# Substitutions in a minibinder against a Streptomyces DUF2283 protein

The target was a DUF2283 domain-containing protein from Streptomyces.

Target sequence: MSPLRYELVFSDDTGTTEDVVVVERTPLTGSGGHPVYADPTGIIRAEISDRDEVRILATGAHQEVSRQVRARALPDPEPEDPSSAAA

Starting binder sequence: NLPPFDALKEFEKFYERNKDYMTPEMKADAEELRERLKIYGPEVSEIIFKYLMRLMLEEIEAAANQ

Computed backbone of the complex, before any changes:
């Protein structure tokens, strides 16, 4: 099971500032076979692998692992639904 | 008295400059982004906006190259 939410940390070219956006798993799957995540505005869409490798989906089929963005899995907000954790 | 970063305004400049080199699919995606920027543009960071524009430009260059 992939995480439900990630923090995406974007860095500028100079390393002066960072910005963070929270993205949530969508029902979509990217061309690499991993879930697509999106922020609430729909502006940021990313395919994120099981190794937290981020591919921003604005670039089409020639995607590379994005180097100026990092993903950190967030704790699932669904601790109130323990049946989904059974395995 | 500088205005805050205006993602929609910068997007319109980018789109006007590049639309003739976009595929129909890229144009549709870009136009959808414009609609979201009309609503959420003040909340979009300059860092994230510049990153997205760079990615779109790379896609344009890739399509022209192949």
């Amino acid at each position: 099971m992939s995480p439900l939410r990630y923090e995406l940390v974007f860095s500028d070219d100079t390393g002066t500032t960072e910005d963070v956006v929270v993205v949530e798993r969508t029902p979509l799957t990217g061309s690499g076979g991993h879930p697509v995540y999106a922020d609430p505005t729909g502006i940021i869409r990313a395919e994120i692998s099981d190794r937290d490798e981020v591919r921003i989906l604005a670039t089409g089929a020639h995607q590379e692992v994005s180097r100026q963005v990092r993903a950190r899995a967030l704790p699932d907000p669904e601790p109130e639904d323990p049946s989904s954790a059974a395995a | 008295n500088l205005p805050p970063f205006d993602a929609l305004k910068e997007f319109e400049k980018f789109y006007e400059r590049n639309k003739d080199y976009m595929t129909p699919e890229m144009k549709a995606d870009a136009e959808e982004l414009r609609e979201r920027l009309k609503i959420y543009g003040p909340e979009v960071s300059e860092i994230i906006f510049k990153y997205l524009m760079r990615l779109m430009l790379e896609e344009i260059e890739a399509a022209a190259n192949q």

All structures and binding effects described here are model predictions, not experimental findings.

## Round 1: D to N at position 29, S to L at 45, I to H at 47

Carrying these three substitutions, the binder formed a predicted interaction that roughly matched that of the starting sequence. N29 gained a hydrogen bond to the backbone of target T59, while L45 lost serine's hydrogen bond to target D19. H47 gave up isoleucine's packing against target F10, D12, T17 and E18. Gains and losses may have cancelled, and the starting sequence remained the working design.

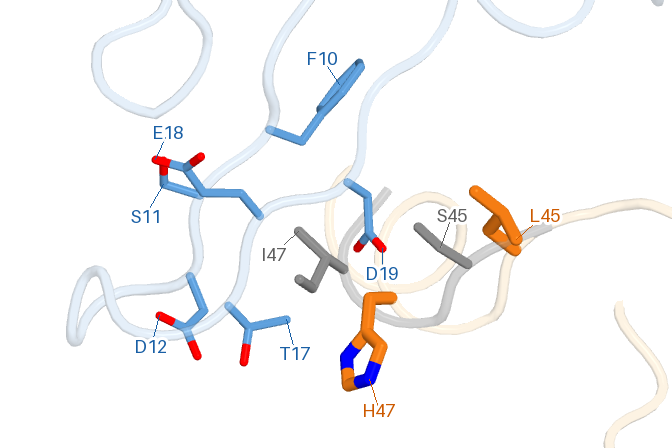
I to H at 47 and S to L at 45 near target F10, T17 and D19, with old side chains gray, new ones orange and target residues blue. Dashes in these pictures mark polar contacts in a single prediction; the text goes by what most predictions agree on, which may be fewer bonds.

## Round 2: I to P at position 48

Owing to I to P at position 48, the modelled complex strengthened. Proline kept isoleucine's contacts with target F10, D19 and I44 and added V21. Binder L52 moved from target I44 to A58, and binder M56 reached target T59. Position 48 lies near the start of helix 3, where a helix tolerates proline, and the compact ring may have helped it seat better. P48 was carried forward.

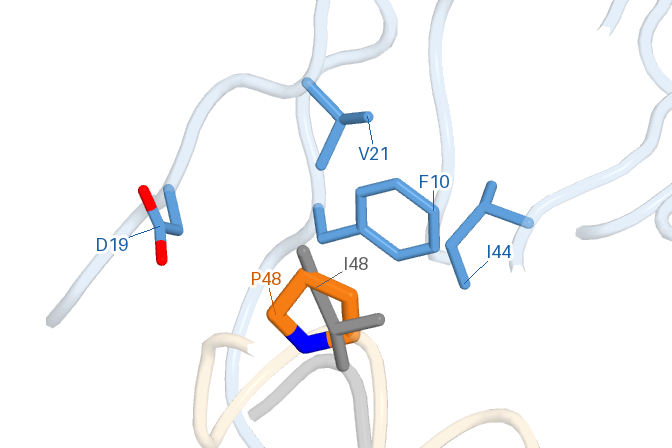
I to P at 48, with target F10, D19, V21 and I44.

## Round 3: D to E at position 29

With D to E at position 29, the binder was predicted to bind about as strongly as the working design. Both residues lay against target T59 from helix 2, and the longer glutamate also formed a salt bridge with target R45. Surface ion pairs often gain little over contact with water, which could explain the tie. D29 stayed.

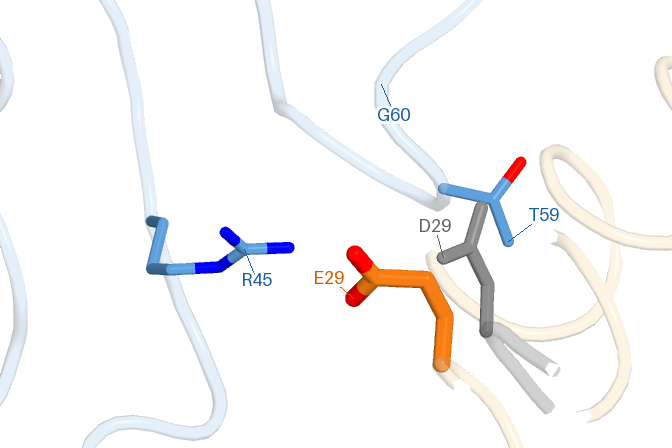
D to E at 29, with target R45, T59 and G60.

## Round 4: M to Q at position 26, D to A at 29

For predicted binding, this pair was beneficial. Q26 settled against target T59, where methionine had made no stable contact, and A29 kept touching that threonine without aspartate's charge. Binder E59 also gained hydrogen bonds to the side chain and backbone of target T59. A better fit around this loop seemed likely, though neither substitution was tested alone. Both entered the working design.

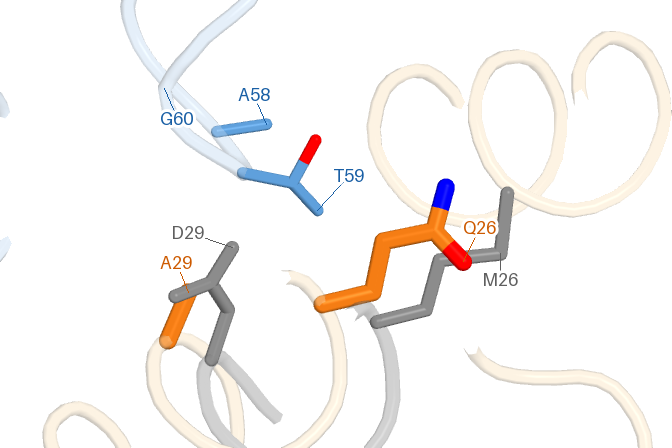
M to Q at 26 and D to A at 29, beside target A58, T59 and G60.

## Round 5: L to M at position 52

Modelling L to M at position 52 suggested poorer binding. Leucine had rested on target A58 from helix 3, whereas methionine met target I43 instead. Binder L55 also lost target A58, although binder I47 picked up target S11. Leucine's shape probably supported the packing around that alanine better, and it was retained.

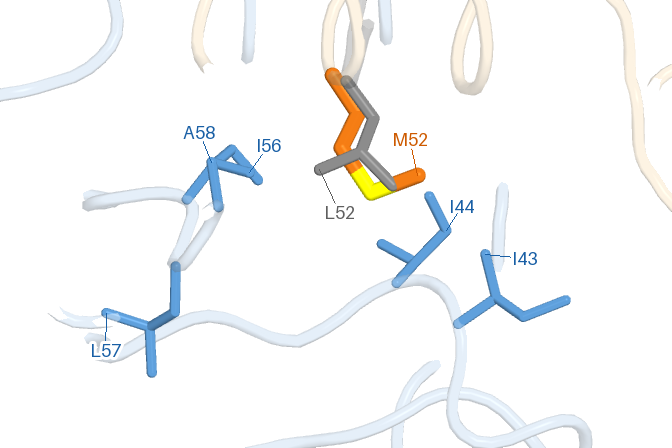
L to M at 52, among target I43, I44, I56 and A58.

## Round 6: L to P at position 2, R to K at 36, K to R at 50

With these substitutions, the binder was expected to hold the target more tightly. K36 kept arginine's packing against target G42 and I43, but its hydrogen bond went to the backbone of G42 instead of T41. It also sat near the like charge of target R45. Binder positions 2 and 50 made no lasting target contact before or after, so the contacts gave no clear explanation. All three were carried forward.

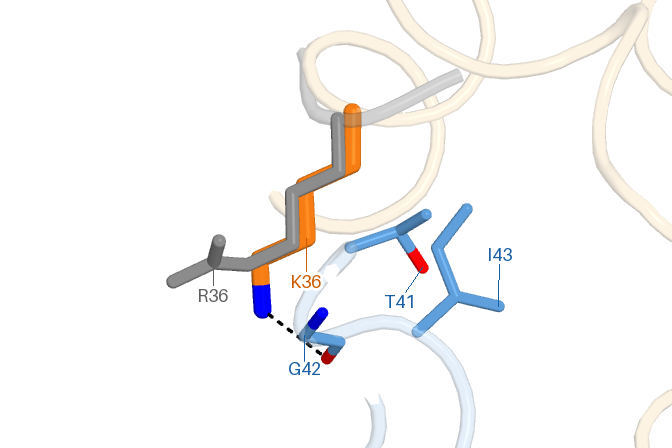
R to K at 36, with target T41, G42 and I43.

## Round 7: Y to W at position 51, L to G at 52

Carrying this pair, the binder formed a far weaker predicted interaction than the working design. W51 still met target F10, I56, S66 and V69, but lost Q68 and tyrosine's hydrogen bond to S66. G52 left target A58 and only grazed I43 and I44. The binder shifted, taking its Q26 and A29 off target T59. The bulkier ring or the helix-destabilizing glycine could have been responsible, and neither was kept.

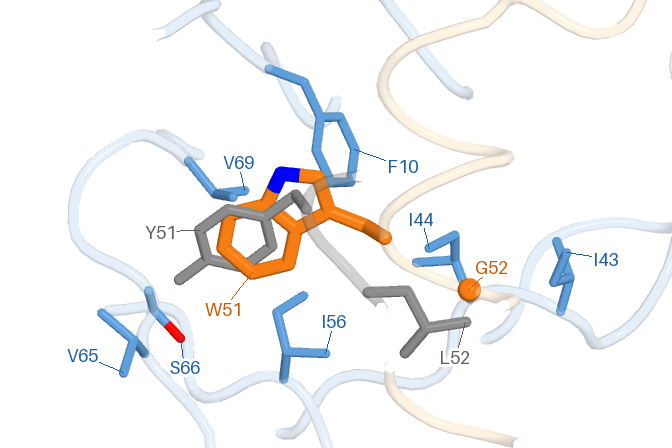
Y to W at 51 and L to G at 52, near target F10, I44, I56 and S66.

## Round 8: P to Y at position 48, L to F at 52

Owing to these substitutions, the computed complex weakened greatly. P48 had fitted against target F10, D19, V21 and I44, and L52 against target A58. The variant could not be placed reliably, so its contacts were unknown. Two aromatic rings may simply have been too bulky here. The pair was dropped.

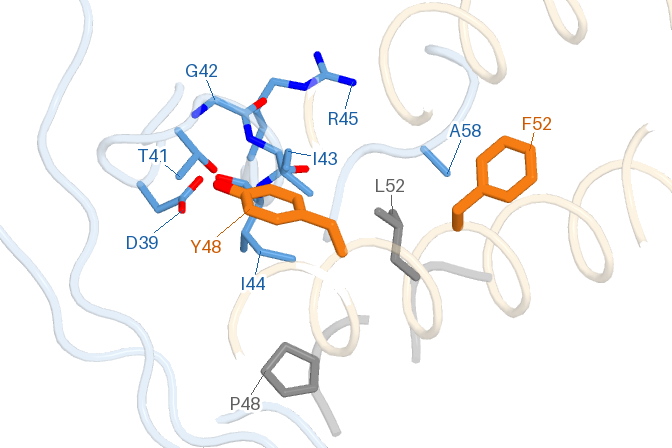
P to Y at 48 and L to F at 52, laid onto the earlier design's pose near target I43, I44, R45 and A58.

## Round 9: Q to S at position 26, A to L at 29, I to L at 47

This triple variant was predicted to bind much more weakly than the working design. The short S26 no longer reached target T59, and binder E59 lost its bond to that residue's backbone, although L29 stayed in contact. L47 added target S11 and E18 to isoleucine's contacts. Disturbance around target T59 was a plausible cause, but the changed branching at 47 could also have mattered. None was kept.

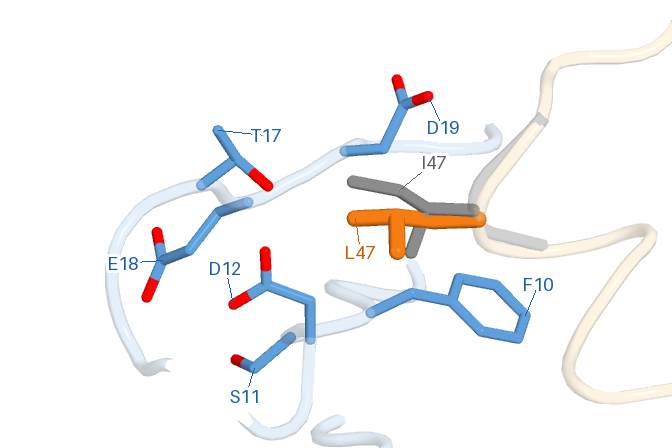
I to L at 47, with target F10, S11, D12 and T17 through D19.

## Round 10: Q to M at position 26, A to D at 29, P to I at 48

For modelled binding, restoring these three starting residues was highly detrimental. M26 lost target T59 and I48 lost target D19, while binder K36 lost its hydrogen bond to target G42. A new hydrogen bond from D29 to the backbone of target G60 and a salt bridge from binder E32 to target R45 apparently did not compensate. The result agreed with rounds 2 and 4, and the working design stood.

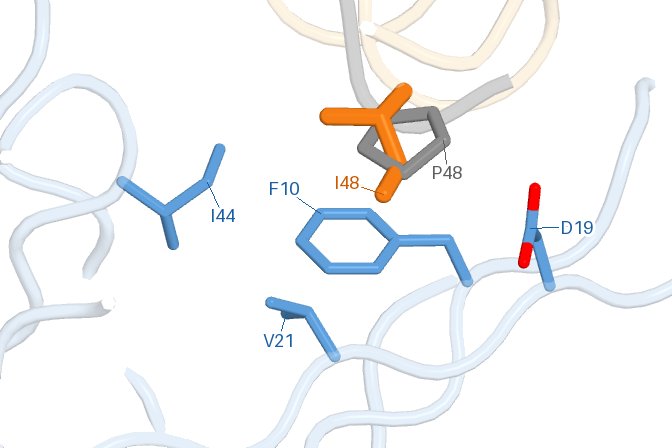
P to I at 48, with target F10, D19, V21 and I44.

## Round 11: K to R at position 36, P to I at 48

Modelling these two reversions suggested far poorer binding. R36 returned its hydrogen bond to the backbone of target T41. I48 touched the same target residues as proline, but binder L52 slid from target A58 to I44, and binder Y51 lost packing against target S66. Together with round 2, this hinted that proline worked by positioning the rest of helix 3. Neither reversion was adopted.

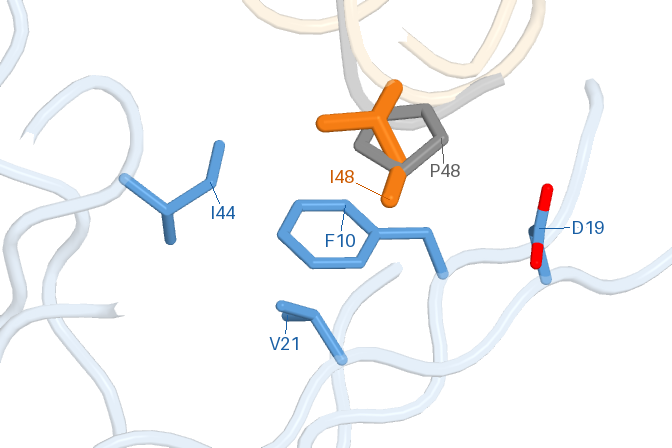
P to I at 48, beside target F10, D19, V21 and I44.

## Round 12: Y to H at position 40

With Y to H at position 40, the binder was expected to bind much like the working design. Either ring lay against target T41 from helix 2, and binder E43 gained contact with the same threonine. A smaller, more polar ring seemed sufficient here, but Y40 stayed.

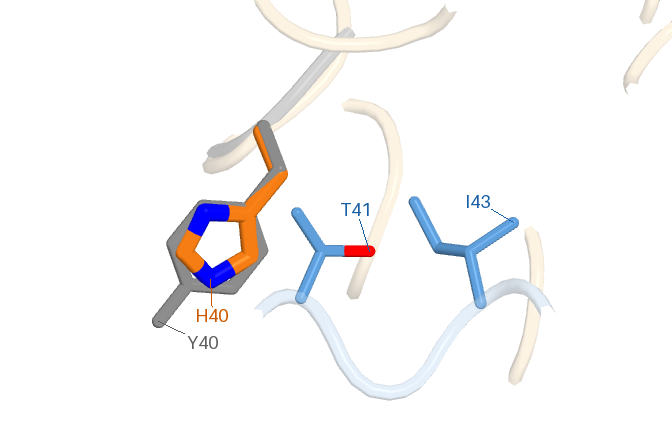
Y to H at 40, with target T41 and I43.

## Round 13: K to R at position 36, L to I at 52, A to L at 64

Carrying these substitutions, the binder formed a much weaker computed interaction than the working design. R36 lay against target G42 and I43 without lysine's backbone hydrogen bond. I52 contacted target I44 instead of A58, and position 64 stayed clear of the interface. Losing target A58 echoed round 5, making position 52 a likely but unproven contributor. All three were discarded.

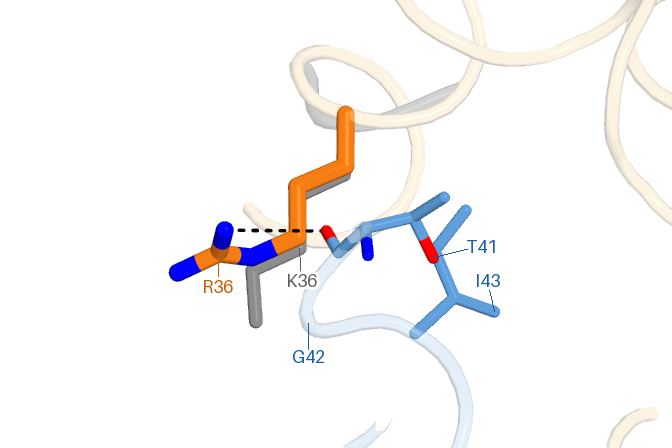
K to R at 36, with target T41, G42 and I43.

## Round 14: K to R at position 36, R to K at 54

With this pair in place, the modelled complex stayed about as strong as before. R36 bonded to the backbone of target T41 in place of G42. K54 kept the hydrogen bond to target Q68 but lost the salt bridge to D13, which therefore looked dispensable. The tie also suggested that R36 was not the main problem in rounds 11 and 13. The working design was unchanged.

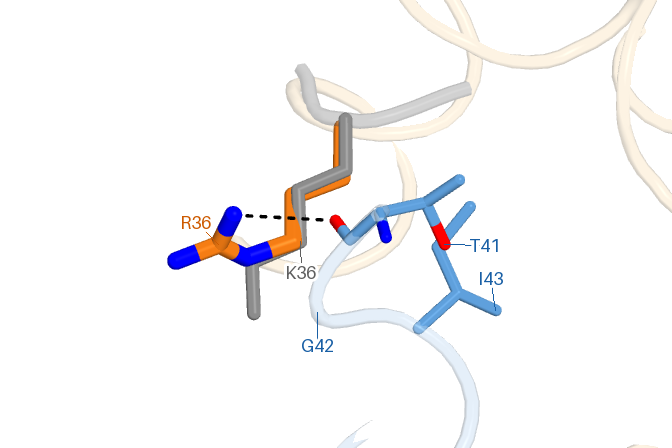
K to R at 36, alongside target T41 through I43.

## Round 15: V to E at position 44, I to M at 47

This double variant was predicted to bind far more weakly than the working design. In the binder's loop, V44 had only brushed target I43, whereas E44 pressed against it. M47 added target S11 and E18 to isoleucine's contacts. Placing a charge against a hydrophobic side chain may have been costly, as may ordering a flexible methionine. Neither was kept.

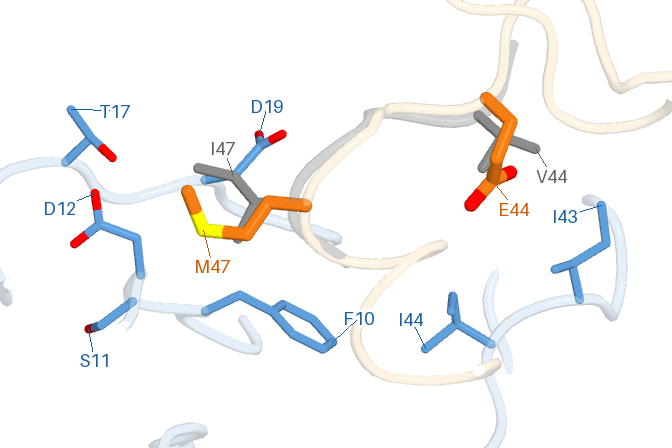
V to E at 44 and I to M at 47, near target F10, S11, D19 and I43.

## Round 16: I to V at position 47

For predicted binding, I to V at position 47 was detrimental. Valine, one carbon smaller, held target F10 and D19 but no longer reached D12 or T17. That lost packing probably mattered. Histidine had lost even more in round 1 without a net penalty, but in an earlier design and with companions that may have compensated. I47 stayed.

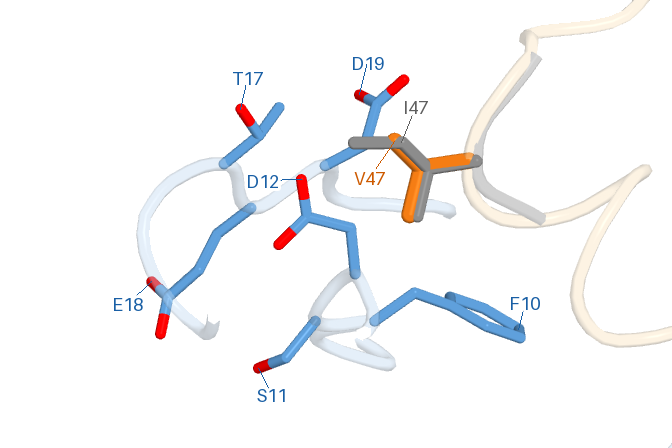
I to V at 47, with target F10, D12, T17 and D19.

## Round 17: E to I at position 43, L to Y at 52

Modelling this pair suggested much poorer binding. Binder I43 made firmer contact with target T41 than glutamate had. Y52 kept target A58 and added I56, but binder P48 came away from target I44. The large ring may have propped helix 3 out of place, though its effect was not isolated. Both substitutions were dropped.

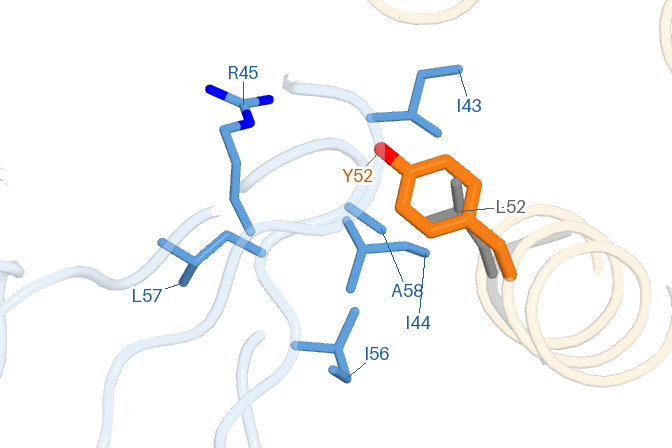
L to Y at 52, among target I43, I44, I56 and A58.

## Round 18: D to N at position 20, E to D at 59

With these two substitutions, the binder was expected to hold the target more loosely. Position 20, on helix 1, had no stable target contact either way. D59 kept the hydrogen bond to the side chain of target T59, but lost the backbone bond and the contact with target Q63. Binder P48 also lost target I44. Aspartate was probably too short, and the pair was not adopted.

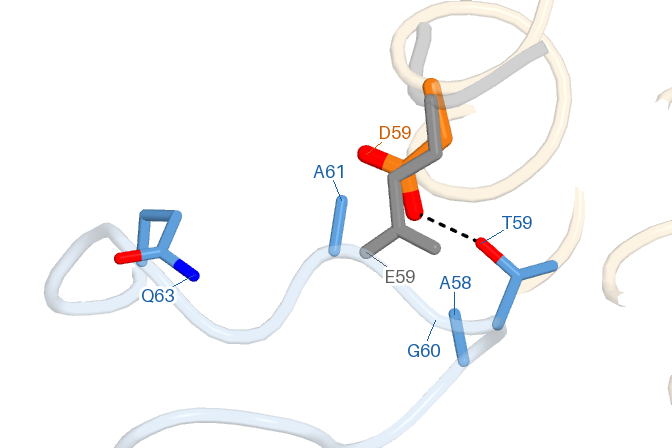
E to D at 59, with target T59, G60 and Q63.

## What the target wants from a binder

The best design came from round 6 and was predicted to bind far better than the start, with a confidently modelled interface. It carried L to P at position 2, M to Q at 26, D to A at 29, R to K at 36, I to P at 48 and K to R at 50.

Final binder sequence: NPPPFDALKEFEKFYERNKDYMTPEQKAAAEELREKLKIYGPEVSEIPFRYLMRLMLEEIEAAANQ

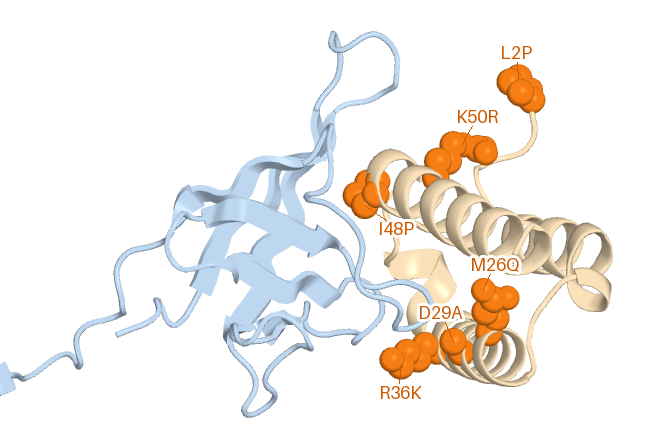
The whole final complex, with the target pale blue, the binder pale orange and side chains that differ from the start as orange spheres.

The predictions favored a closely fitted, mostly hydrophobic face on helix 3. That meant isoleucine at 47 spanning target F10, D12, T17 and D19, and a compact proline at 48 against target F10, V21 and I44. Tyrosine at 51 supplied aromatic packing and a hydrogen bond to target S66, while leucine at 52 joined binder L55 and M56 around target A58.

Around this core, they favored glutamine at 26 paired with alanine at 29, and the reach of glutamate at 59, all meeting target T59. Binder L33, a basic residue at 36 and a ring at 40 covered target T41 through I43. Positions 36, 40 and 54 appeared to tolerate conservative changes.

The predictions argued against replacing binder P48 or L52, or shortening I47. With less certainty, because these came in combinations, they also disfavored tryptophan at 51, glutamate at 44 and aspartate at 59. Extra contacts or a salt bridge to target R45 were not enough in themselves to improve predicted binding.